# Fitting a minibinder to the surface of PhzA

The surface covered by this binder ran from a strand and a neighbouring helix, with exposed aromatic side chains, across to proline-containing loops and a hydrophobic stretch near the chain's end. It belongs to PhzA, a phenazine biosynthesis protein from *Pseudomonas fluorescens*.

Target sequence: MPGSLSSGGFNDHLELRRKNRATVDQYMRTNGEDRLRRHELFTPDGSGGSWNTETGEPLVFKGHAKLAALGVWLHQCFPDWQWHNVRVFETDNPNHFWVESDGRGTTRVPGYPEGYCENHYIHSFELDNGKITQNREFMNPFEQLRALGIPVPKIKREGIPAS

Starting minibinder, 84 residues: MTESERQALKEVAKEKRKALIKLILRILKSDDVTEEDRKKLIDAAKKLSEFLKNIPGLADEDDSDSDFYDEEVKELIKEVAKYE

All structures and binding outcomes here were computed, not measured.

The binder's first helix lay across target residues Phe61, Trp73 and Leu145, and its second across Pro110, Tyr112 and Pro151. Each candidate made substitutions in the working design, the best binder so far, and was compared with it. Below, residues in three-letter form belong to the target unless identified as the binder's.

## 1. Positions 8 and 51

This candidate changed alanine 8 to aspartate and phenylalanine 51 to methionine. The first-helix alanine had grazed Ala65 and Ala69, while the second-helix phenylalanine rested on Val109 and Pro110. Predicted binding moved sharply upward, and this became the working design.

The aspartate formed a salt bridge with Lys66, and the methionine touched Trp73 and Pro110. Charge pairing, a more flexible hydrophobic side chain, or both may have helped.

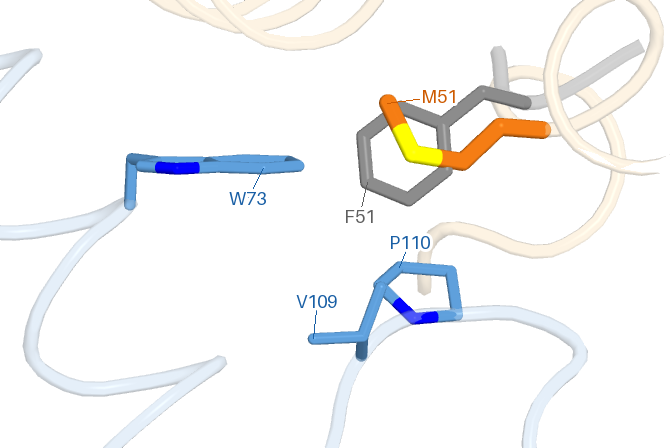
Phenylalanine 51 (gray) to methionine (orange), with target Trp73, Val109 and Pro110 in blue. Only one of the repeated predictions is pictured each time, with dashes for its possible hydrogen bonds; the description keeps to bonds found in a majority of the models.

## 2. Positions 22 and 54

The binder was changed by lysine 22 to arginine, beside Glu54, and asparagine 54 to leucine, against Pro110 and Gly111. No net effect on predicted binding followed, and the working design stood.

Arginine preserved the charge and the contact, while leucine kept only Pro110. Neither found a new partner.

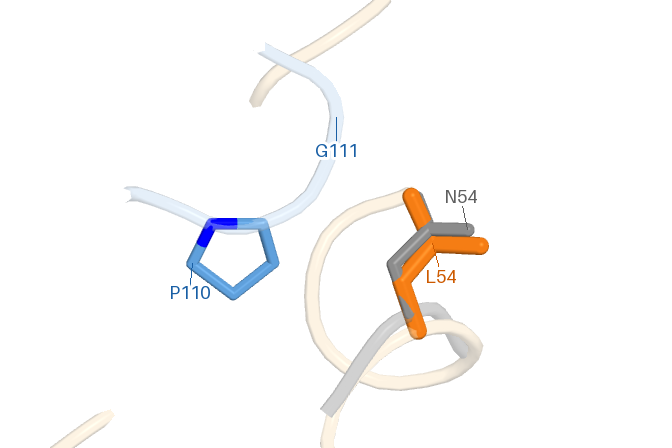
Asparagine 54 to leucine, beside target Pro110 and Gly111.

## 3. Positions 48 and 55

Leucine 48 to alanine shortened a second-helix residue on Tyr112, and isoleucine 55 to valine trimmed a loop residue on Trp73 and Pro110. With these introduced, we saw tighter predicted binding, and both were carried forward.

The alanine made a backbone hydrogen bond to Tyr112, and the valine kept both partners. Binder Leu20 now reached Tyr112, and binder Pro56 reached Gln76. Smaller side chains may have let the helices settle differently.

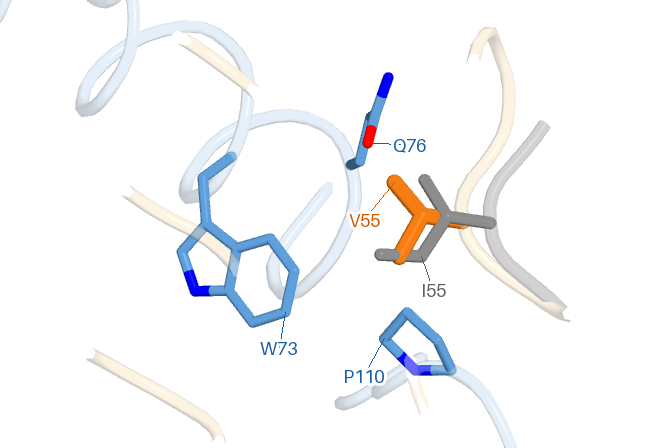
Isoleucine 55 to valine, with target Trp73, Gln76 and Pro110.

## 4. Positions 8 and 33

Aspartate 8 to arginine reversed the charge paired with Lys66, and valine 33 to alanine shortened a loop residue grazing Pro153. The predicted effect was strongly negative, and both were dropped.

The binder could no longer be placed reliably. Repulsion between arginine and Lys66 was a plausible cause, though the substitutions were not tested separately.

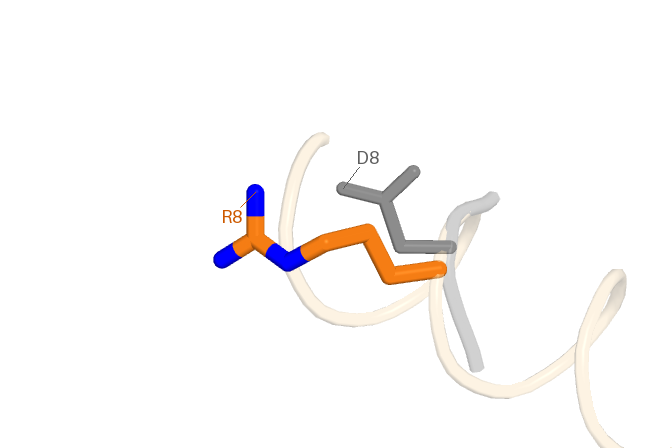
Aspartate 8 to arginine, with the old binder overlaid on the new pose and no target residue near enough to draw.

## 5. Positions 23 and 56

Next came leucine 23 to lysine and proline 56 to histidine. The leucine had nestled among Pro141, Phe142 and Leu145, and the proline against Gln76. The computed outlook was far worse, so neither was kept.

No dependable complex emerged. Putting a charge into a hydrophobic patch was probably costly, and losing proline may also have loosened the loop.

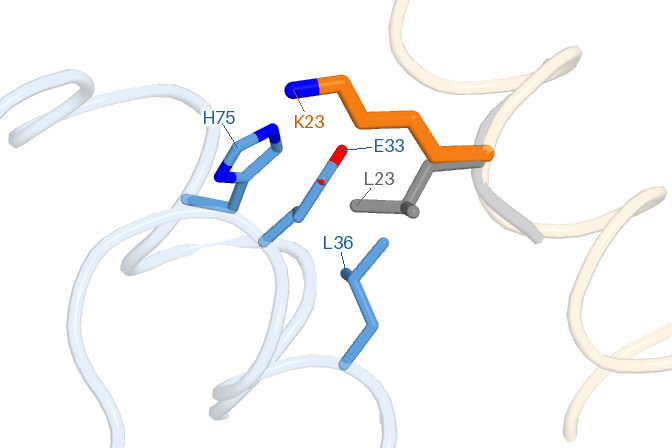
Leucine 23 to lysine, with the old binder overlaid on the new pose near target Glu33, Leu36 and His75.

## 6. Positions 13 and 26

Alanine 13 to tyrosine enlarged a residue on Trp73, while arginine 26 to histidine replaced one hydrogen-bonded to the Glu54 backbone. Predicted binding moved in neither direction, leaving the working design unchanged.

Tyrosine added Cys77, Pro110 and a hydrogen bond to Gln76. However, histidine lacked the backbone bond and binder Met51 left Trp73, so gains and losses may have cancelled.

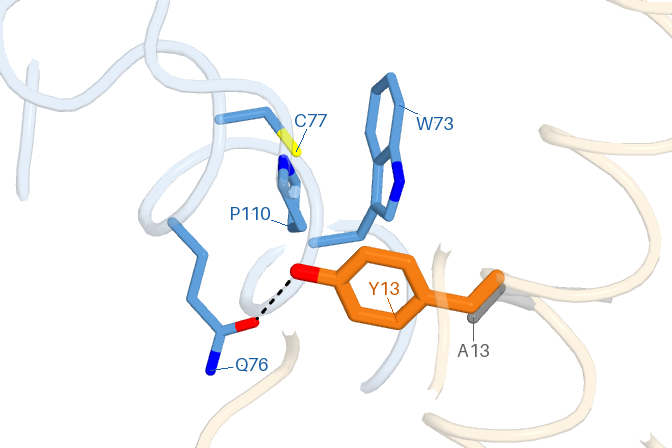
Alanine 13 to tyrosine, among target Trp73, Gln76, Cys77 and Pro110.

## 7. Positions 16 and 40

The substitutions were lysine 16 to leucine, against Leu59, Phe61 and Trp73, and lysine 40 to tyrosine, on Pro151. Little change in modelled binding followed, and neither was adopted.

Leucine retained Phe61 and Trp73, and tyrosine retained Pro151. Lysine's long hydrocarbon stem may already have supplied the useful packing.

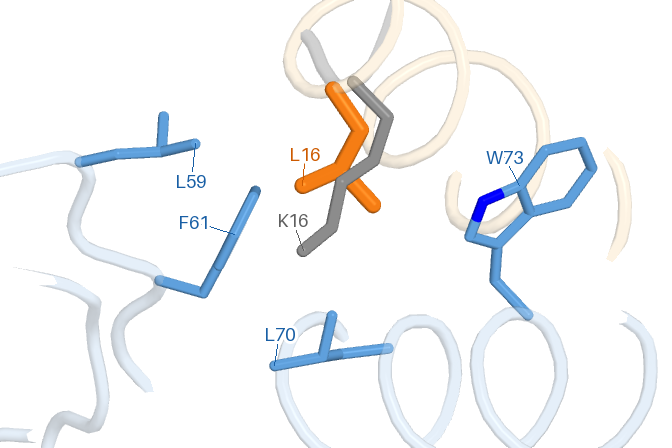
Lysine 16 to leucine, with target Leu59, Phe61, Leu70 and Trp73.

## 8. Positions 16 and 54

Lysine 16 to phenylalanine put a ring by Leu59, Phe61 and Trp73, and asparagine 54 to tryptophan put another by Pro110 and Gly111. With both in place, predicted binding held steady, and the working design stayed.

Phenylalanine also reached Leu70 and Leu74, while tryptophan kept the existing partners. Losses elsewhere, including binder Ile27 leaving Phe142, may have offset the wider contact.

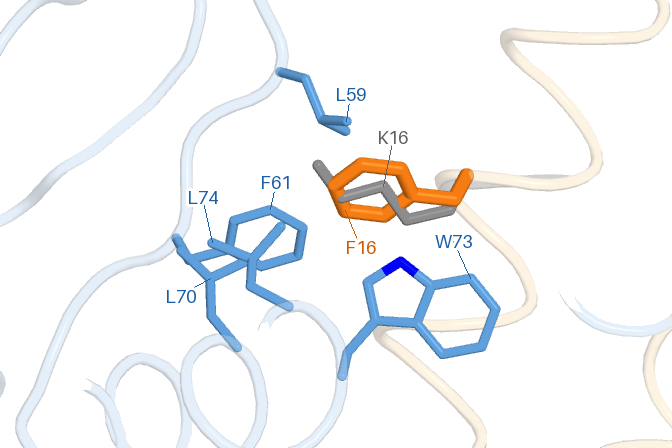
Lysine 16 to phenylalanine, with target Phe61, Leu70, Trp73 and Leu74.

## 9. Positions 32 and 44

Aspartate 32 to tyrosine altered a loop residue skimming Pro153 through Lys156. Alanine 44 to valine enlarged one that touched Ile150 and made a backbone hydrogen bond to Tyr112. The effect on computed binding was severely negative, and the pair was discarded.

The binder's position became uncertain. Branched valine may not have fitted where the second helix ran close to the target, although the tyrosine could also have contributed.

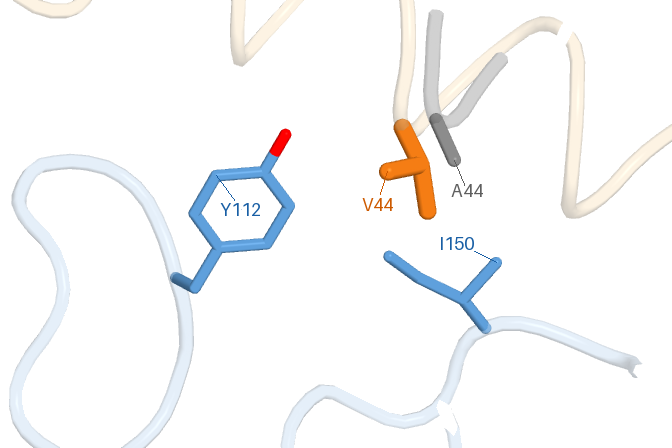
Alanine 44 to valine, with the old binder overlaid on the new pose near target Tyr112 and Ile150.

## 10. Positions 16 and 40

Lysine 16 to phenylalanine returned to the patch around Phe61, now with lysine 40 to phenylalanine on Pro151. The predicted outlook was neutral, and neither was retained.

The first ring added Leu70, and the second stayed on Pro151. Binder Ile24 and Ile27 lost Ile150 and Phe142 respectively, suggesting that packing had merely been redistributed.

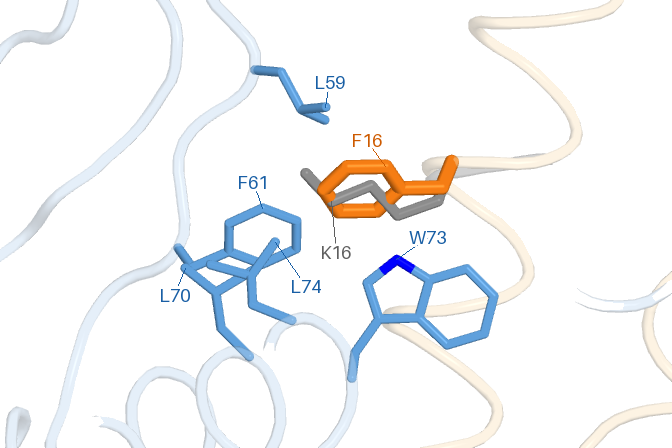
Lysine 16 to phenylalanine, near target Leu59, Phe61, Leu70 and Trp73.

## 11. Positions 55 and 56

Valine 55 to tryptophan and proline 56 to glutamine changed adjacent loop residues, the first on Trp73 and Pro110, the second on Gln76. Predicted binding edged downward, so the working design remained.

Tryptophan added Cys77 and a hydrogen bond to Gln76, which the new glutamine only brushed. The bulky ring may have displaced the first helix, where binder Ala13 lost Trp73.

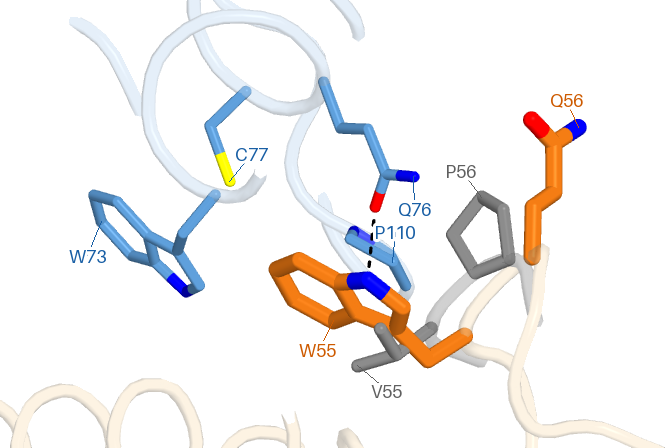
Valine 55 to tryptophan and proline 56 to glutamine, with target Trp73, Gln76, Cys77 and Pro110.

## 12. Positions 33 and 56

The binder was changed by valine 33 to isoleucine, at the fringe of Pro153, and proline 56 to glutamine, on Gln76. No net change in predicted binding followed, and both were set aside.

Isoleucine reached Pro153, and glutamine made a backbone hydrogen bond to Gln76. The proline thus appeared replaceable, pointing to the tryptophan as the likelier problem in candidate 11.

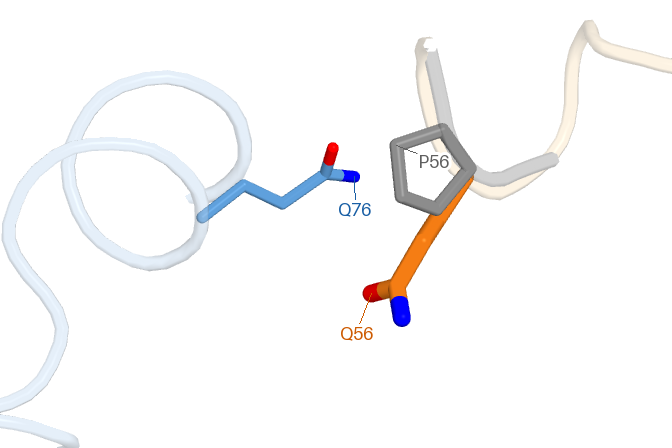
Proline 56 to glutamine, beside target Gln76.

## 13. Positions 26 and 41

Arginine 26 to serine shortened the residue bonded to the Glu54 backbone, and leucine 41 to lysine put a charge on one lying against Pro151. With these introduced, we saw much looser predicted binding, and neither survived.

There was no trustworthy pose to inspect. Serine probably could not reach Glu54, and lysine may have disrupted hydrophobic packing at Pro151.

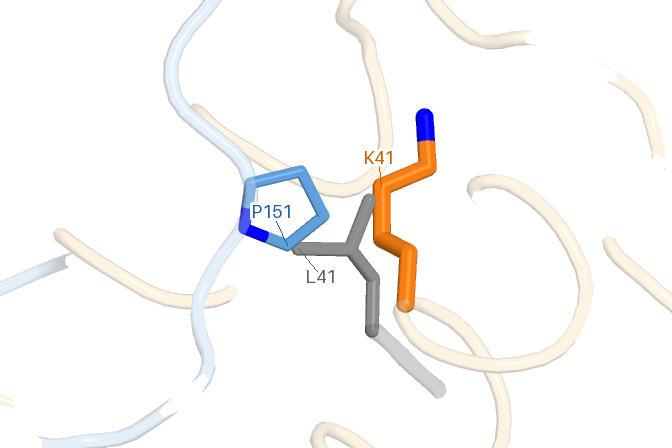
Leucine 41 to lysine, with the old binder overlaid on the new pose near target Pro151.

## 14. Positions 8 and 54

Aspartate 8 to alanine reverted the residue paired with Lys66, while asparagine 54 to lysine replaced the one on Pro110 and Gly111. The predicted effect was neutral, and the working design was kept.

Alanine gave up the salt bridge, and lysine touched only Pro110. This hinted that methionine mattered more in candidate 1, although a new salt bridge between binder Asp32 and target Lys156 may have compensated here.

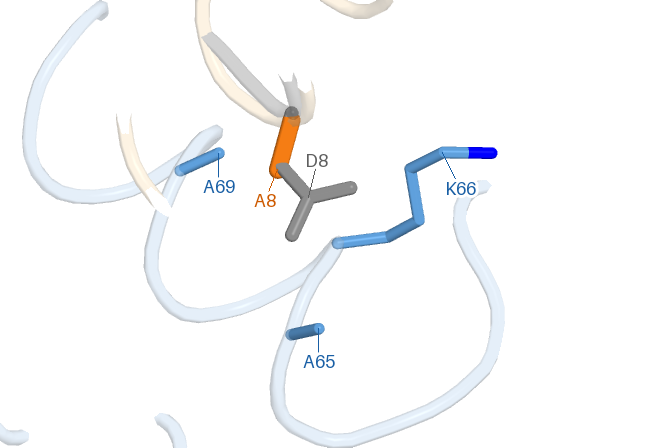
Aspartate 8 to alanine, with target Ala65, Lys66 and Ala69.

## 15. Positions 20 and 51

This candidate combined leucine 20 to valine with methionine 51 to valine. The leucine had touched Tyr112 and Leu148, and the methionine Trp73 and Pro110. The computed outlook was much poorer, and both were rejected.

The first valine only grazed Tyr112 and Leu145, the second lost Trp73, and binder Val55 slipped off both its partners. Valine probably lacked the reach needed at one or both sites.

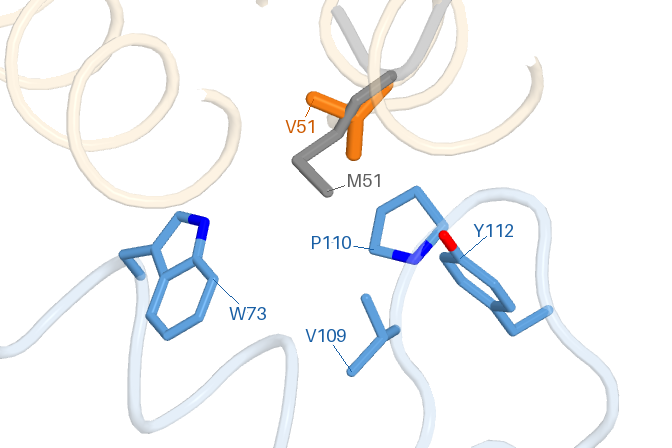
Methionine 51 to valine, with target Trp73, Val109, Pro110 and Tyr112.

## 16. Positions 19 and 22

Alanine 19 to glutamate and lysine 22 to arginine both lay in the first helix. The alanine had brushed Leu59, and the lysine by now had no consistent partner. Predicted binding moved slightly upward, making this the working design.

Glutamate met Thr53 and hydrogen-bonded to the Glu54 backbone, arginine lay against Glu54 and Thr55, and binder Arg26 traded its backbone bond for a salt bridge with Glu54. Long polar side chains seemed to suit this polar loop.

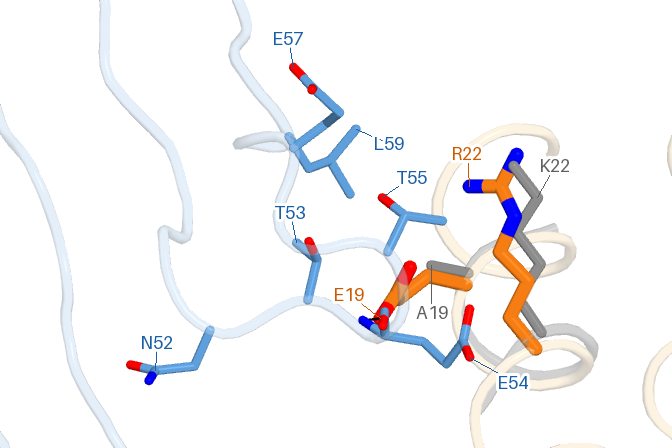
Alanine 19 to glutamate and lysine 22 to arginine, along target Thr53, Glu54, Thr55 and Leu59.

## 17. Positions 16 and 54

The substitutions were lysine 16 to phenylalanine, on Phe61 and Trp73, and asparagine 54 to leucine, on Pro110 and Gly111. No net effect on modelled binding followed, and neither was taken up.

Phenylalanine added Leu59, Leu70 and Leu74, while leucine lost Gly111 and binder Arg26 lost its salt bridge. The contacts did not fully explain why the ring again brought no gain.

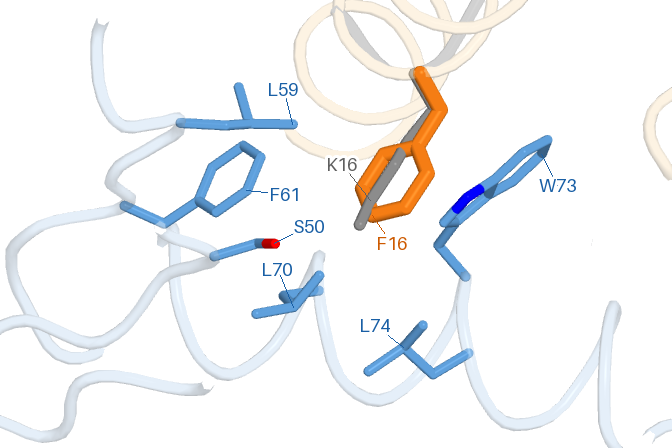
Lysine 16 to phenylalanine, among target Leu59, Phe61, Leu70, Trp73 and Leu74.

## What PhzA wants from a binder

Candidate 16 was the best design overall, with far better predicted binding than the start. This binder carried the new residues Asp8, Glu19, Arg22, Ala48, Met51 and Val55.

Final sequence: MTESERQDLKEVAKEKRKELIRLILRILKSDDVTEEDRKKLIDAAKKASEMLKNVPGLADEDDSDSDFYDEEVKELIKEVAKYE

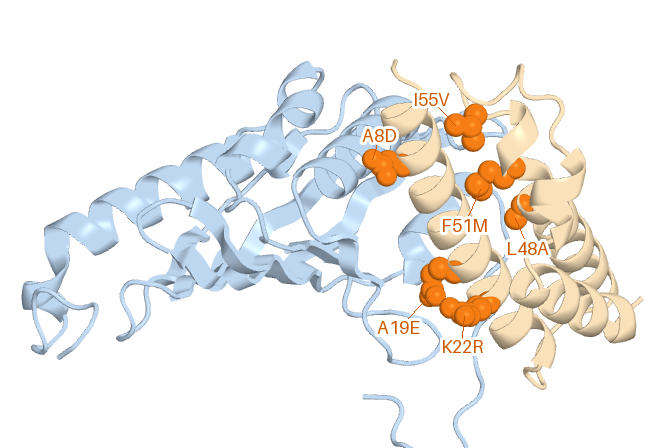
The final complex, with the target pale blue, the binder pale orange and side chains that differ from the start as orange spheres.

The predictions favored hydrophobic side chains with enough reach at the heart of the interface: binder Leu20 on target Tyr112 and Leu148, binder Leu23 on Pro141 and Leu145, binder Leu41 on Pro151, and binder Met51 between Trp73 and Pro110. They favored alanine at binder positions 44 and 48, close to Tyr112, and a compact valine at 55. Binder Leu9 and Val12 also covered the Trp73 patch, but were never varied.

At the edges, the predictions leaned toward long polar side chains at binder positions 19, 22 and 26 around target Glu54, and accepted aspartate or alanine at position 8. Larger or greasier residues at 16, 40 and 54 brought no predicted benefit.

Because substitutions came in pairs, individual blame remains an inference. Still, the predictions favored avoiding a positive charge facing target Lys66, lysine at binder positions 23 and 41, extra bulk at 44, and shorter side chains at 20 and 51.